A nanobody against Mediator subunit 31

The surface this nanobody covered was mostly helical, a stretch of aliphatic and aromatic side chains with charged residues scattered among them. It belongs to subunit 31 of Mediator, the RNA polymerase II coactivator complex, from Bilateria. Every structure and binding outcome described here came from computation, and none was measured.

Target sequence: MMAGKVLPETEEQNKIRFQVELEFVQCLANPNYIHFLAQRGYLKEQTFVNYLRYLQYWREPEYARYLKYPMCLHFLELLQHEHFRRECVSAQVSNH

Starting nanobody: QVQLQESGGGLVQAGGSLRLSCAKSGRTFNTILMGWFRQAPGKEREFVAAIMPGGDGTNYADSVKGRFTILRDKGMNTAYLQMNSLEPEDTAVYYCAALVLSGGYPRGLLFWGQGTQVTVSS

Computed backbone of the complex, before any changes:
Amino acid sequence: MMAGKVLPETEEQNKIRFQVELEFVQCLANPNYIHFLAQRGYLKEQTFVNYLRYLQYWREPEYARYLKYPMCLHFLELLQHEHFRRECVSAQVSNH
Amino acid sequence: QVQLQESGGGLVQAGGSLRLSCAKSGRTFNTILMGWFRQAPGKEREFVAAIMPGGDGTNYADSVKGRFTILRDKGMNTAYLQMNSLEPEDTAVYYCAALVLSGGYPRGLLFWGQGTQVTVSS
């Protein structure tokens, strides 16, 4: 098996993806984590921006019911806008 | 192209410890998970542990909770699996995995290493 080989996901792998994405999307309720992502350059990468768009499926009721911190959906929506992403690089998010 | 290389496997007696390492090539901005899976002879590959950048969101399979610890460097280029209190049923090939974002695959791609053998003798 070569390193980096892409394989179809098993049922268990899909469950892990769900669990990871649940943890990740809820971190977006924390402005300090959003600032971390911005400072590390994540918000400038188009693939990461596309991932944030993909994560909007958590807005559907069957997924949203698992969220402990529904405020994450508010920040997820703001992160869809380039203007907001640019401002996250500075400390403005944490000062709000 | 993402490449993953595991190291640290070997033979150990029950009750012993091993530390696995995984080195990932590529950019740090596009890796949202590193983790470990294992495959024992005749069984399906199963989840062991996973870790995300910048957060404390770590997950463990029930069978390893309290015995294994996953660690990472700040850049998400290296993951470690500290395995303590090893049991014969931990015998498996251990694979490093990374969930990497890629153009054309908004949900990302899951990459696997070549694996490292861990054998726990009774």
């Amino acid at each position: 098996m070569m390193a980096g080989k892409v394989l179809p996901e098993t049922e268990e792998q899909n469950k892990i993806r769900f669990q990871v994405e649940l943890e990740f999307v809820q971190c977006l309720a924390n402005p300090n984590y959003i600032h971390f992502l911005a400072q590390r350059g994540y918000l400038k990468e188009q693939t990461f921006v596309n991932y944030l768009r993909y994560l909007q499926y958590w807005r559907e009721p069957e997924y949203a019911r698992y969220l402990k911190y529904p405020m994450c959906l508010h920040f997820l929506e703001l992160l869809q806008h380039e203007h907001f992403r640019r401002e996250c690089v500075s400390a403005q998010v944490s000062n709000h | 192209q993402v490449q993953l290389q595991e190291s640290g496997g070997g033979l150990v007696q029950a009750g012993g410890s091993l530390r696995l390492s995984c080195a990932k090539s590529g950019r740090t901005f596009n890796t949202i998970l590193m983790g470990w899976f294992r495959q024992a002879p005749g069984k399906e590959r199963e989840f062991v542990a996973a870790i995300m950048p910048g957060g404390d969101g770590t997950n463990y399979a029930d069978s390893v909770k309290g015995r294994f610890t996953i660690l990472r460097d700040k850049g998400m280029n290296t993951a470690y699996l500290q395995m303590n209190s090893l049991e014969p049923e931990d015998t498996a090939v251990y694979y490093c995995a990374a969930l990497v974002l890629s153009g054309g695959y908004p949900r990302g791609l899951l990459f696997w290493g070549q694996g490292t053998q861990v054998t726990v003798s009774s």

Numbering runs sequentially along each chain and follows no antibody scheme. Each mutant was made from the best design so far, the incumbent, and compared with it.

The first mutant had proline in place of the binder's Asp56, a CDR2 residue with no steady target contact. It was predicted to bind about as well as the starting design, which remained the incumbent. Proline made no lasting contact either, so the position probably mattered little to the interface.

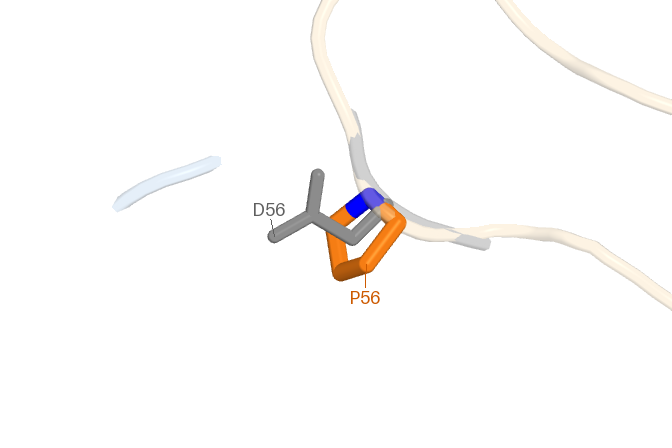
Proline in place of Asp56, with the old side chain gray and the new one orange; target residues, blue in these close-ups, are too distant to be drawn here. Here and below, any dashes link polar atoms that lie close in one sampled model; a bond that most other predictions lack is treated as absent in the text.

Next door, leucine went in place of Gly57, which likewise had no steady partner. Predicted affinity rose, and this mutant became the incumbent. The pose shifted, and the leucine lay against the target's Cys27 and Tyr33, presumably covering nonpolar surface that glycine could not reach.

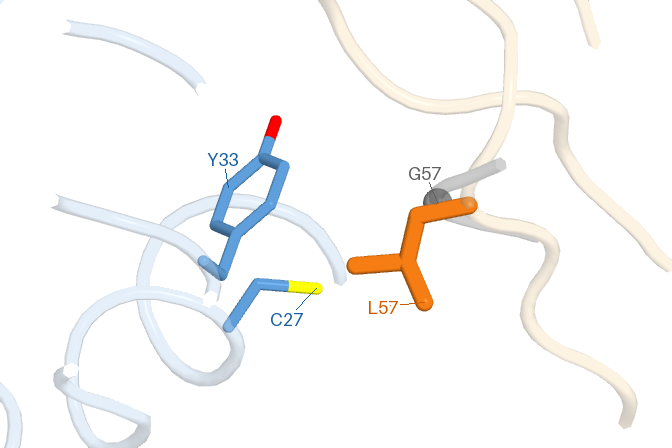
Leucine in place of Gly57, with the target's Cys27 and Tyr33.

In CDR1, glutamate was put in place of Leu33, which rested on the target's Val20. The mutant was expected to fall far short of the incumbent. No reliable pose emerged, but burying a carboxylate against a valine would be costly, and that is the likely explanation.

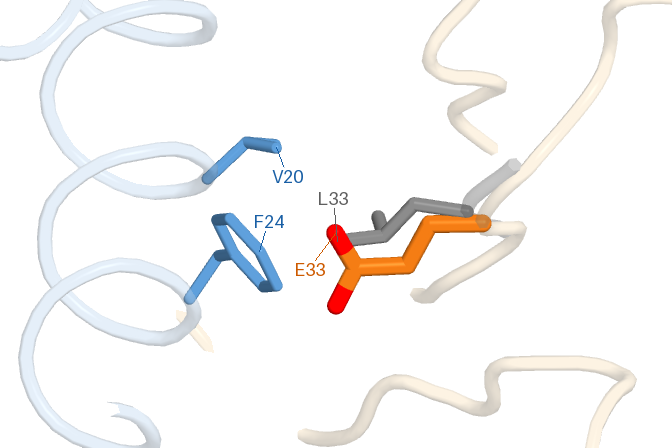
Glutamate in place of Leu33, laid onto the earlier pose beside the target's Val20 and Phe24.

A double mutant in CDR3 had tyrosine in place of Ala97 and arginine in place of Gly108. The alanine had no steady contact, while the glycine made a backbone hydrogen bond with the target's Arg17. The pair was modelled as associating far less readily than the incumbent. The complex could not be placed with confidence, and this mutant alone could not show which of the bulkier side chains was responsible.

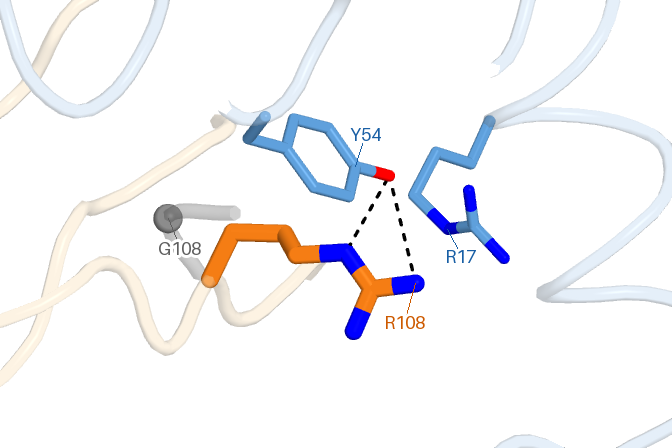
Arginine in place of Gly108, with the target's Arg17 and Tyr54.

Another CDR3 pair was methionine in place of Pro106 and leucine in place of Arg107. The proline grazed the target's Asn50, Tyr51 and Tyr54. The arginine formed a salt bridge with the target's Glu9, lay on Tyr54, and both packed and made a backbone hydrogen bond with Arg17, despite their like charges. According to the model, binding decreased. Leucine kept the packing but lost the salt bridge and hydrogen bond, and methionine made only glancing contact. The polar losses may explain the result, though removing proline could also have loosened the loop.

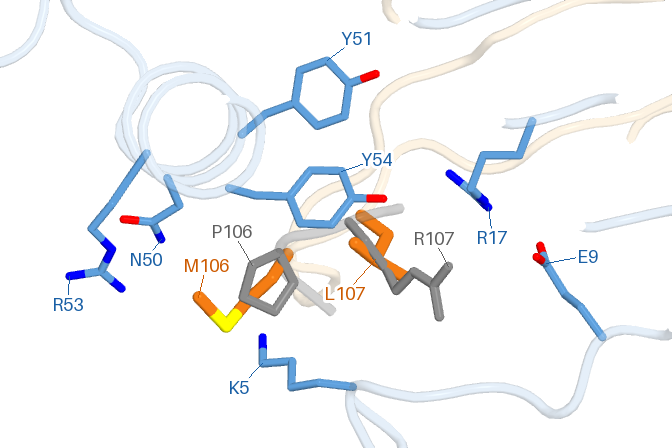
Methionine in place of Pro106 and leucine in place of Arg107, with target residues including Glu9, Arg17, Tyr51 and Tyr54.

Valine was then tried in place of CDR3's Leu99, which packed against the target's Tyr51. This mutant was predicted to bind less avidly than the incumbent. Valine only brushed the target's Val20 and was apparently too short to reach the tyrosine.

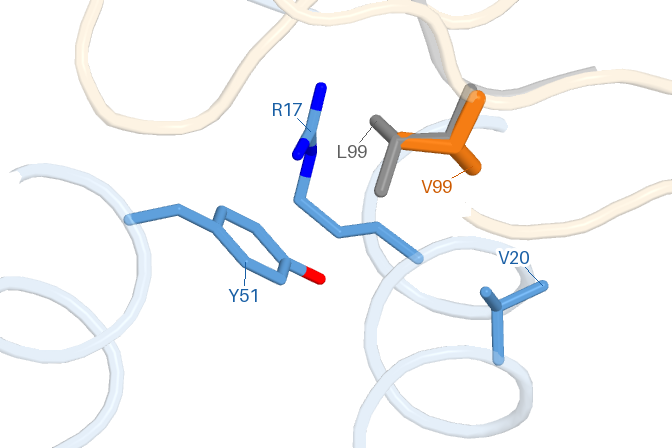
Valine in place of Leu99, with the target's Arg17, Val20 and Tyr51.

Valine also went in place of Leu101, which sat against the target's Thr47, Phe48 and Tyr51. Computed affinity sank below the incumbent's. The valine held on to Tyr51 alone, suggesting that leucine's extra length was needed to fill this patch.

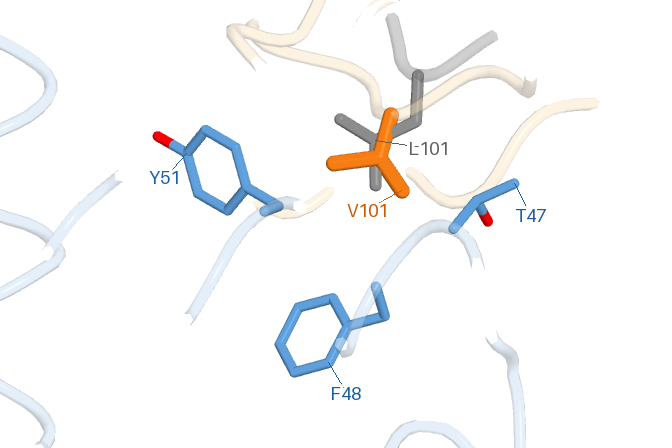
Valine in place of Leu101, with the target's Thr47, Phe48 and Tyr51.

Back in CDR2, threonine in place of Leu57 altered the side chain lying on the target's Cys27 and Tyr33. The mutant was expected to roughly equal the incumbent, and leucine stayed. Threonine kept the same partners, so a modest side chain seemed sufficient here.

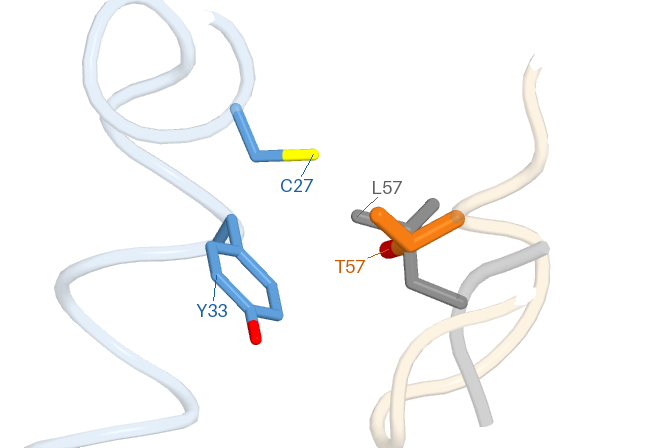
Threonine in place of Leu57, with the target's Cys27 and Tyr33.

Phenylalanine was then put in place of both Leu57, on the target's Cys27 and Tyr33, and Gly108, hydrogen-bonded to the target's Arg17. The modelled association was far weaker than the incumbent's. There was no trustworthy pose to inspect. Either ring might have crowded the interface, but their effects could not be separated.

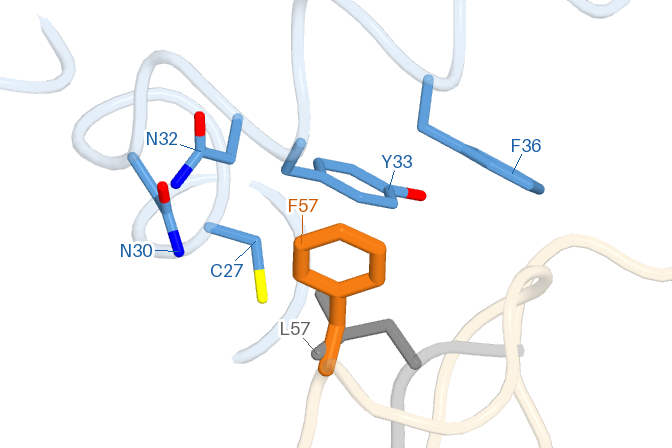
Phenylalanine in place of Leu57, with target residues including Cys27, Tyr33 and Phe36.

Asparagine in place of Ser102 changed a CDR3 residue that only skimmed the target's Thr47. In the model, binding was essentially unaffected, and the serine was kept. Asparagine was just as loosely engaged, as one might expect at the rim of an interface.

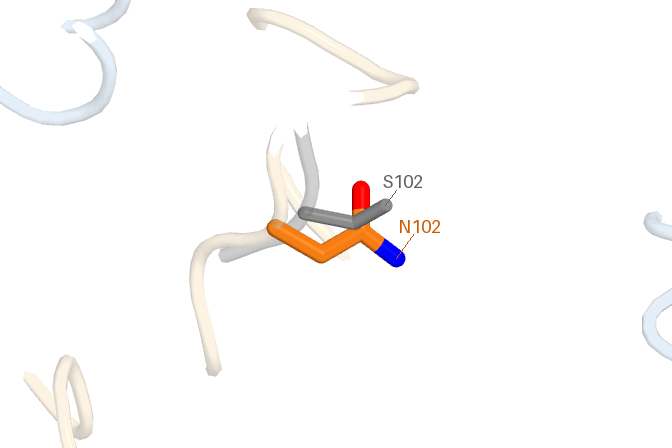
Asparagine in place of Ser102, with no target residue near enough to be drawn.

Arginine in place of Gly108, the backbone partner of the target's Arg17, was next tried by itself. It was predicted to bind much as the incumbent did and was not carried forward. The hydrogen bond disappeared, the arginine settled on the target's Val6, and packing was both gained and lost elsewhere. Since arginine alone was tolerated, the earlier double mutant probably suffered from tyrosine in place of Ala97, alone or in combination.

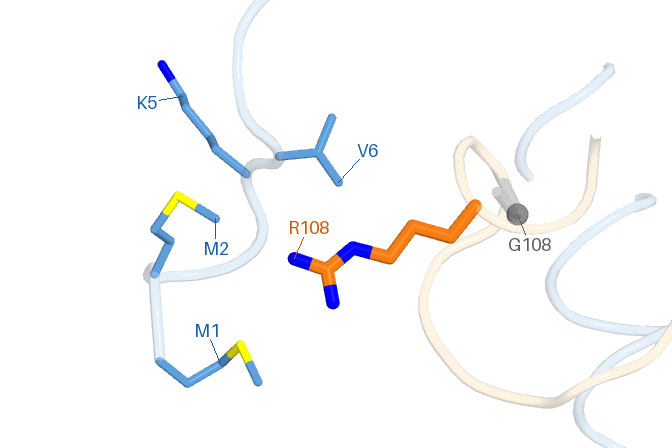
Arginine in place of Gly108, with the target's Met1, Met2, Lys5 and Val6.

Further along CDR3, tyrosine went in place of Leu110, which lay on the target's Ile16 and Arg17. Predicted affinity dropped below the incumbent's. The tyrosine packed against the target's Glu9 instead, and the salt bridge from the binder's Arg45 to the target's Glu12 was lost. The ring probably did not fit where leucine had.

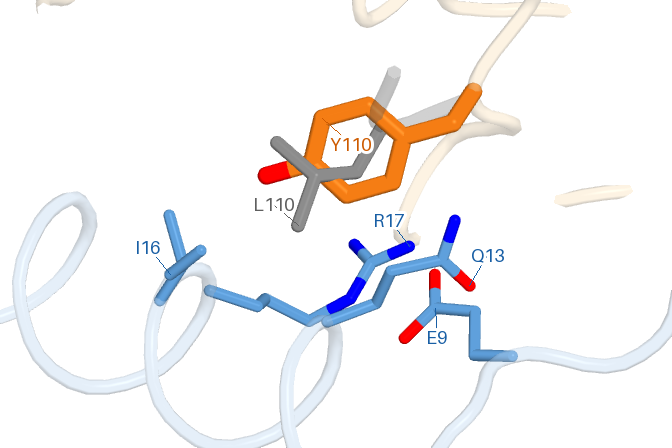
Tyrosine in place of Leu110, with the target's Glu9, Gln13, Ile16 and Arg17.

Proline in place of that same Leu110 was combined with serine in place of Tyr105, which rested on the target's Val6. This mutant was expected to fall well short of the incumbent. Serine had no steady contact, and proline kept the target's Arg17 but lost Ile16. Reduced packing and a constrained backbone could both have contributed, though neither replacement was tested alone.

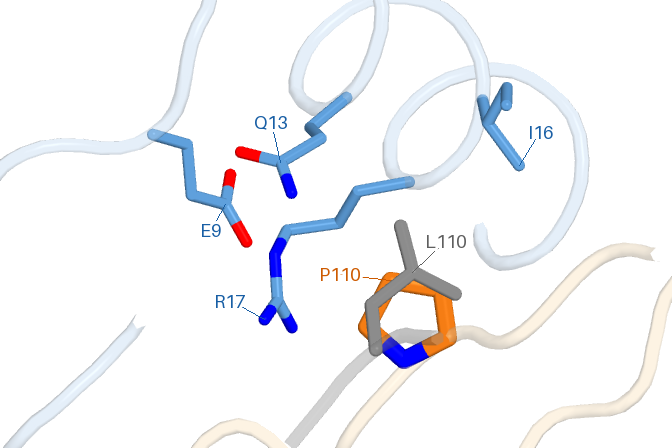
Proline in place of Leu110, with the target's Glu9, Gln13, Ile16 and Arg17.

In CDR2, tyrosine in place of Met52 came with valine in place of Gly54. The methionine packed against the target's Glu23, Phe24 and Cys27, and the glycine made a backbone hydrogen bond with the target's Tyr42. The mutant was modelled as associating less readily than the incumbent. The pose shifted, bringing the tyrosine onto the target's Val20 and Phe24 and the valine onto its Tyr33, Phe36 and Leu37. The binder's Phe37 and Leu99 lost their packing on the target's Val20 and Tyr51, respectively, so the added bulk may have pushed the nanobody out of register.

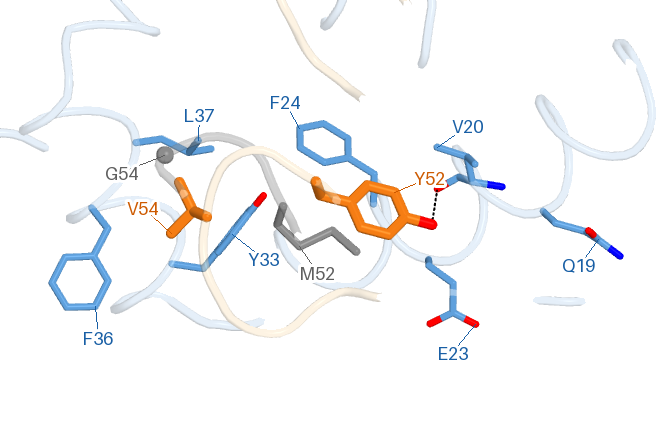
Tyrosine in place of Met52 and valine in place of Gly54, with target residues including Val20, Phe24, Tyr33, Phe36 and Leu37.

Between those positions, alanine was put in place of Pro53, which touched the target's Phe24, Tyr42 and Phe48 and made a backbone hydrogen bond with its Tyr33. According to the model, binding increased, and this mutant became the incumbent. Alanine kept the hydrogen bond and the Tyr42 contact, while the binder's Asn59 gained a hydrogen bond to the backbone of the target's Glu23. Less packing hardly explains an improvement, but removing the ring may have let CDR2 settle better.

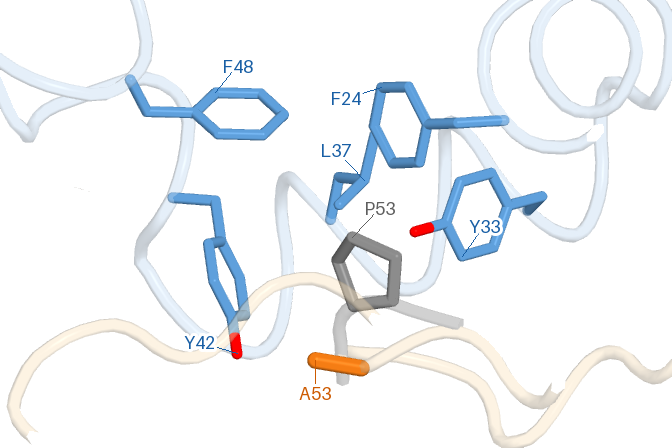
Alanine in place of Pro53, with the target's Phe24, Tyr33, Leu37, Tyr42 and Phe48.

Aspartate then went in place of Gly54, which by now only brushed the target's Tyr33, Phe36, Arg40 and Tyr42. The mutant was predicted to bind less avidly than the incumbent. Aspartate formed a salt bridge with Arg40 and a hydrogen bond with Tyr42, but the backbone bond between the binder's Ala53 and the target's Tyr33 was lost. Together with the valine-containing mutant, this suggested that the loop sat best with glycine here.

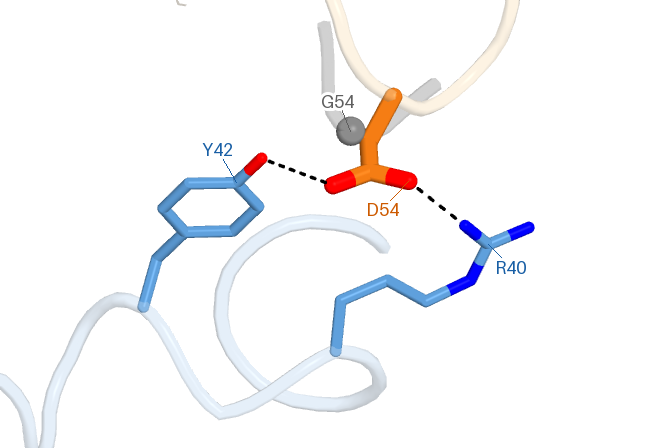
Aspartate in place of Gly54, with the target's Arg40 and Tyr42.

Isoleucine in place of Asn30, in CDR1, was paired with serine in place of Asn59, in CDR2. The former asparagine grazed the target's Thr47, and the latter hydrogen-bonded to the target's Glu23, including its backbone. Computed affinity rose above the incumbent's, and both replacements were kept. Isoleucine packed against the target's Tyr42 and Glu45, serine packed on Glu23 and retained a hydrogen bond to it, and the binder's Phe47 gained contact with the target's Gln19. Better packing is a plausible cause, but neither replacement could be credited alone.

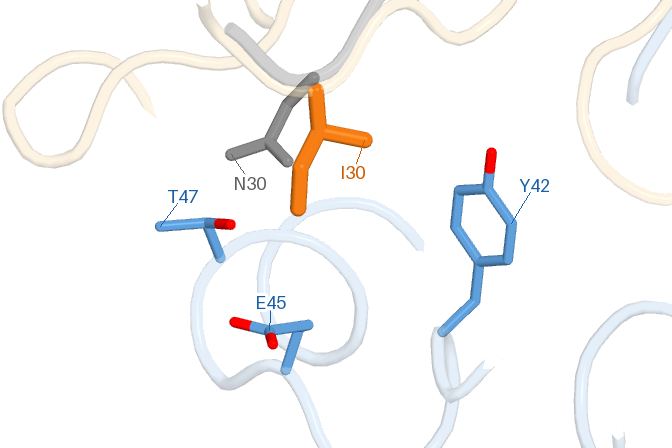
Isoleucine in place of Asn30, with the target's Tyr42, Glu45 and Thr47.

That mutant was the best of the run, with a confidently modelled interface and predicted binding far better than the starting design's. It carried isoleucine in place of Asn30, alanine in place of Pro53, leucine in place of Gly57 and serine in place of Asn59.

Final nanobody: QVQLQESGGGLVQAGGSLRLSCAKSGRTFITILMGWFRQAPGKEREFVAAIMAGGDLTSYADSVKGRFTILRDKGMNTAYLQMNSLEPEDTAVYYCAALVLSGGYPRGLLFWGQGTQVTVSS

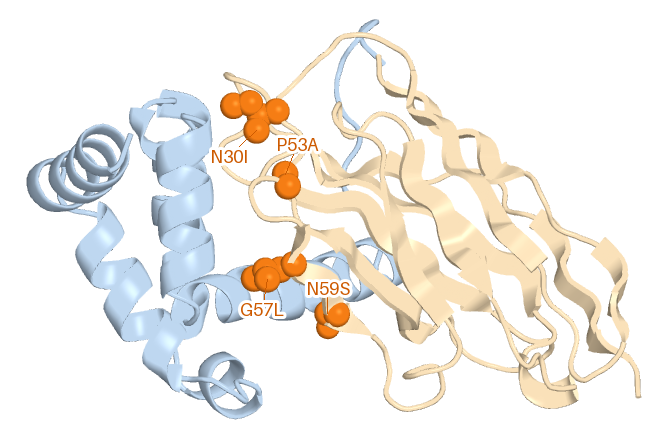
The whole final complex, target pale blue and binder pale orange, with the side chains that differ from the start as orange spheres.

For this target, the predictions favored aliphatic side chains of the right length: binder leucines at 33 against the target's Val20, at 99 against Tyr51, at 101 against Thr47, Phe48 and Tyr51, and at 110 against Ile16 and Arg17. In CDR2 they favored alanine at 53, glycine at 54, and leucine or threonine at 57 to cover the target's Cys27 and Tyr33. With less certainty, since these were changed only in pairs, they favored the binder's Ile30 on the target's Tyr42, Met52 on Phe24, Ser59 bonded to Glu23, and Arg107 bridged to Glu9. Binder positions 56 and 102 looked permissive, and 108 accepted arginine. They argued against an acid facing the target's Val20, shorter side chains at binder positions 99 and 101, a ring at 110 or probably at 97, and a new salt bridge gained at the expense of the backbone hydrogen bond with the target's Tyr33.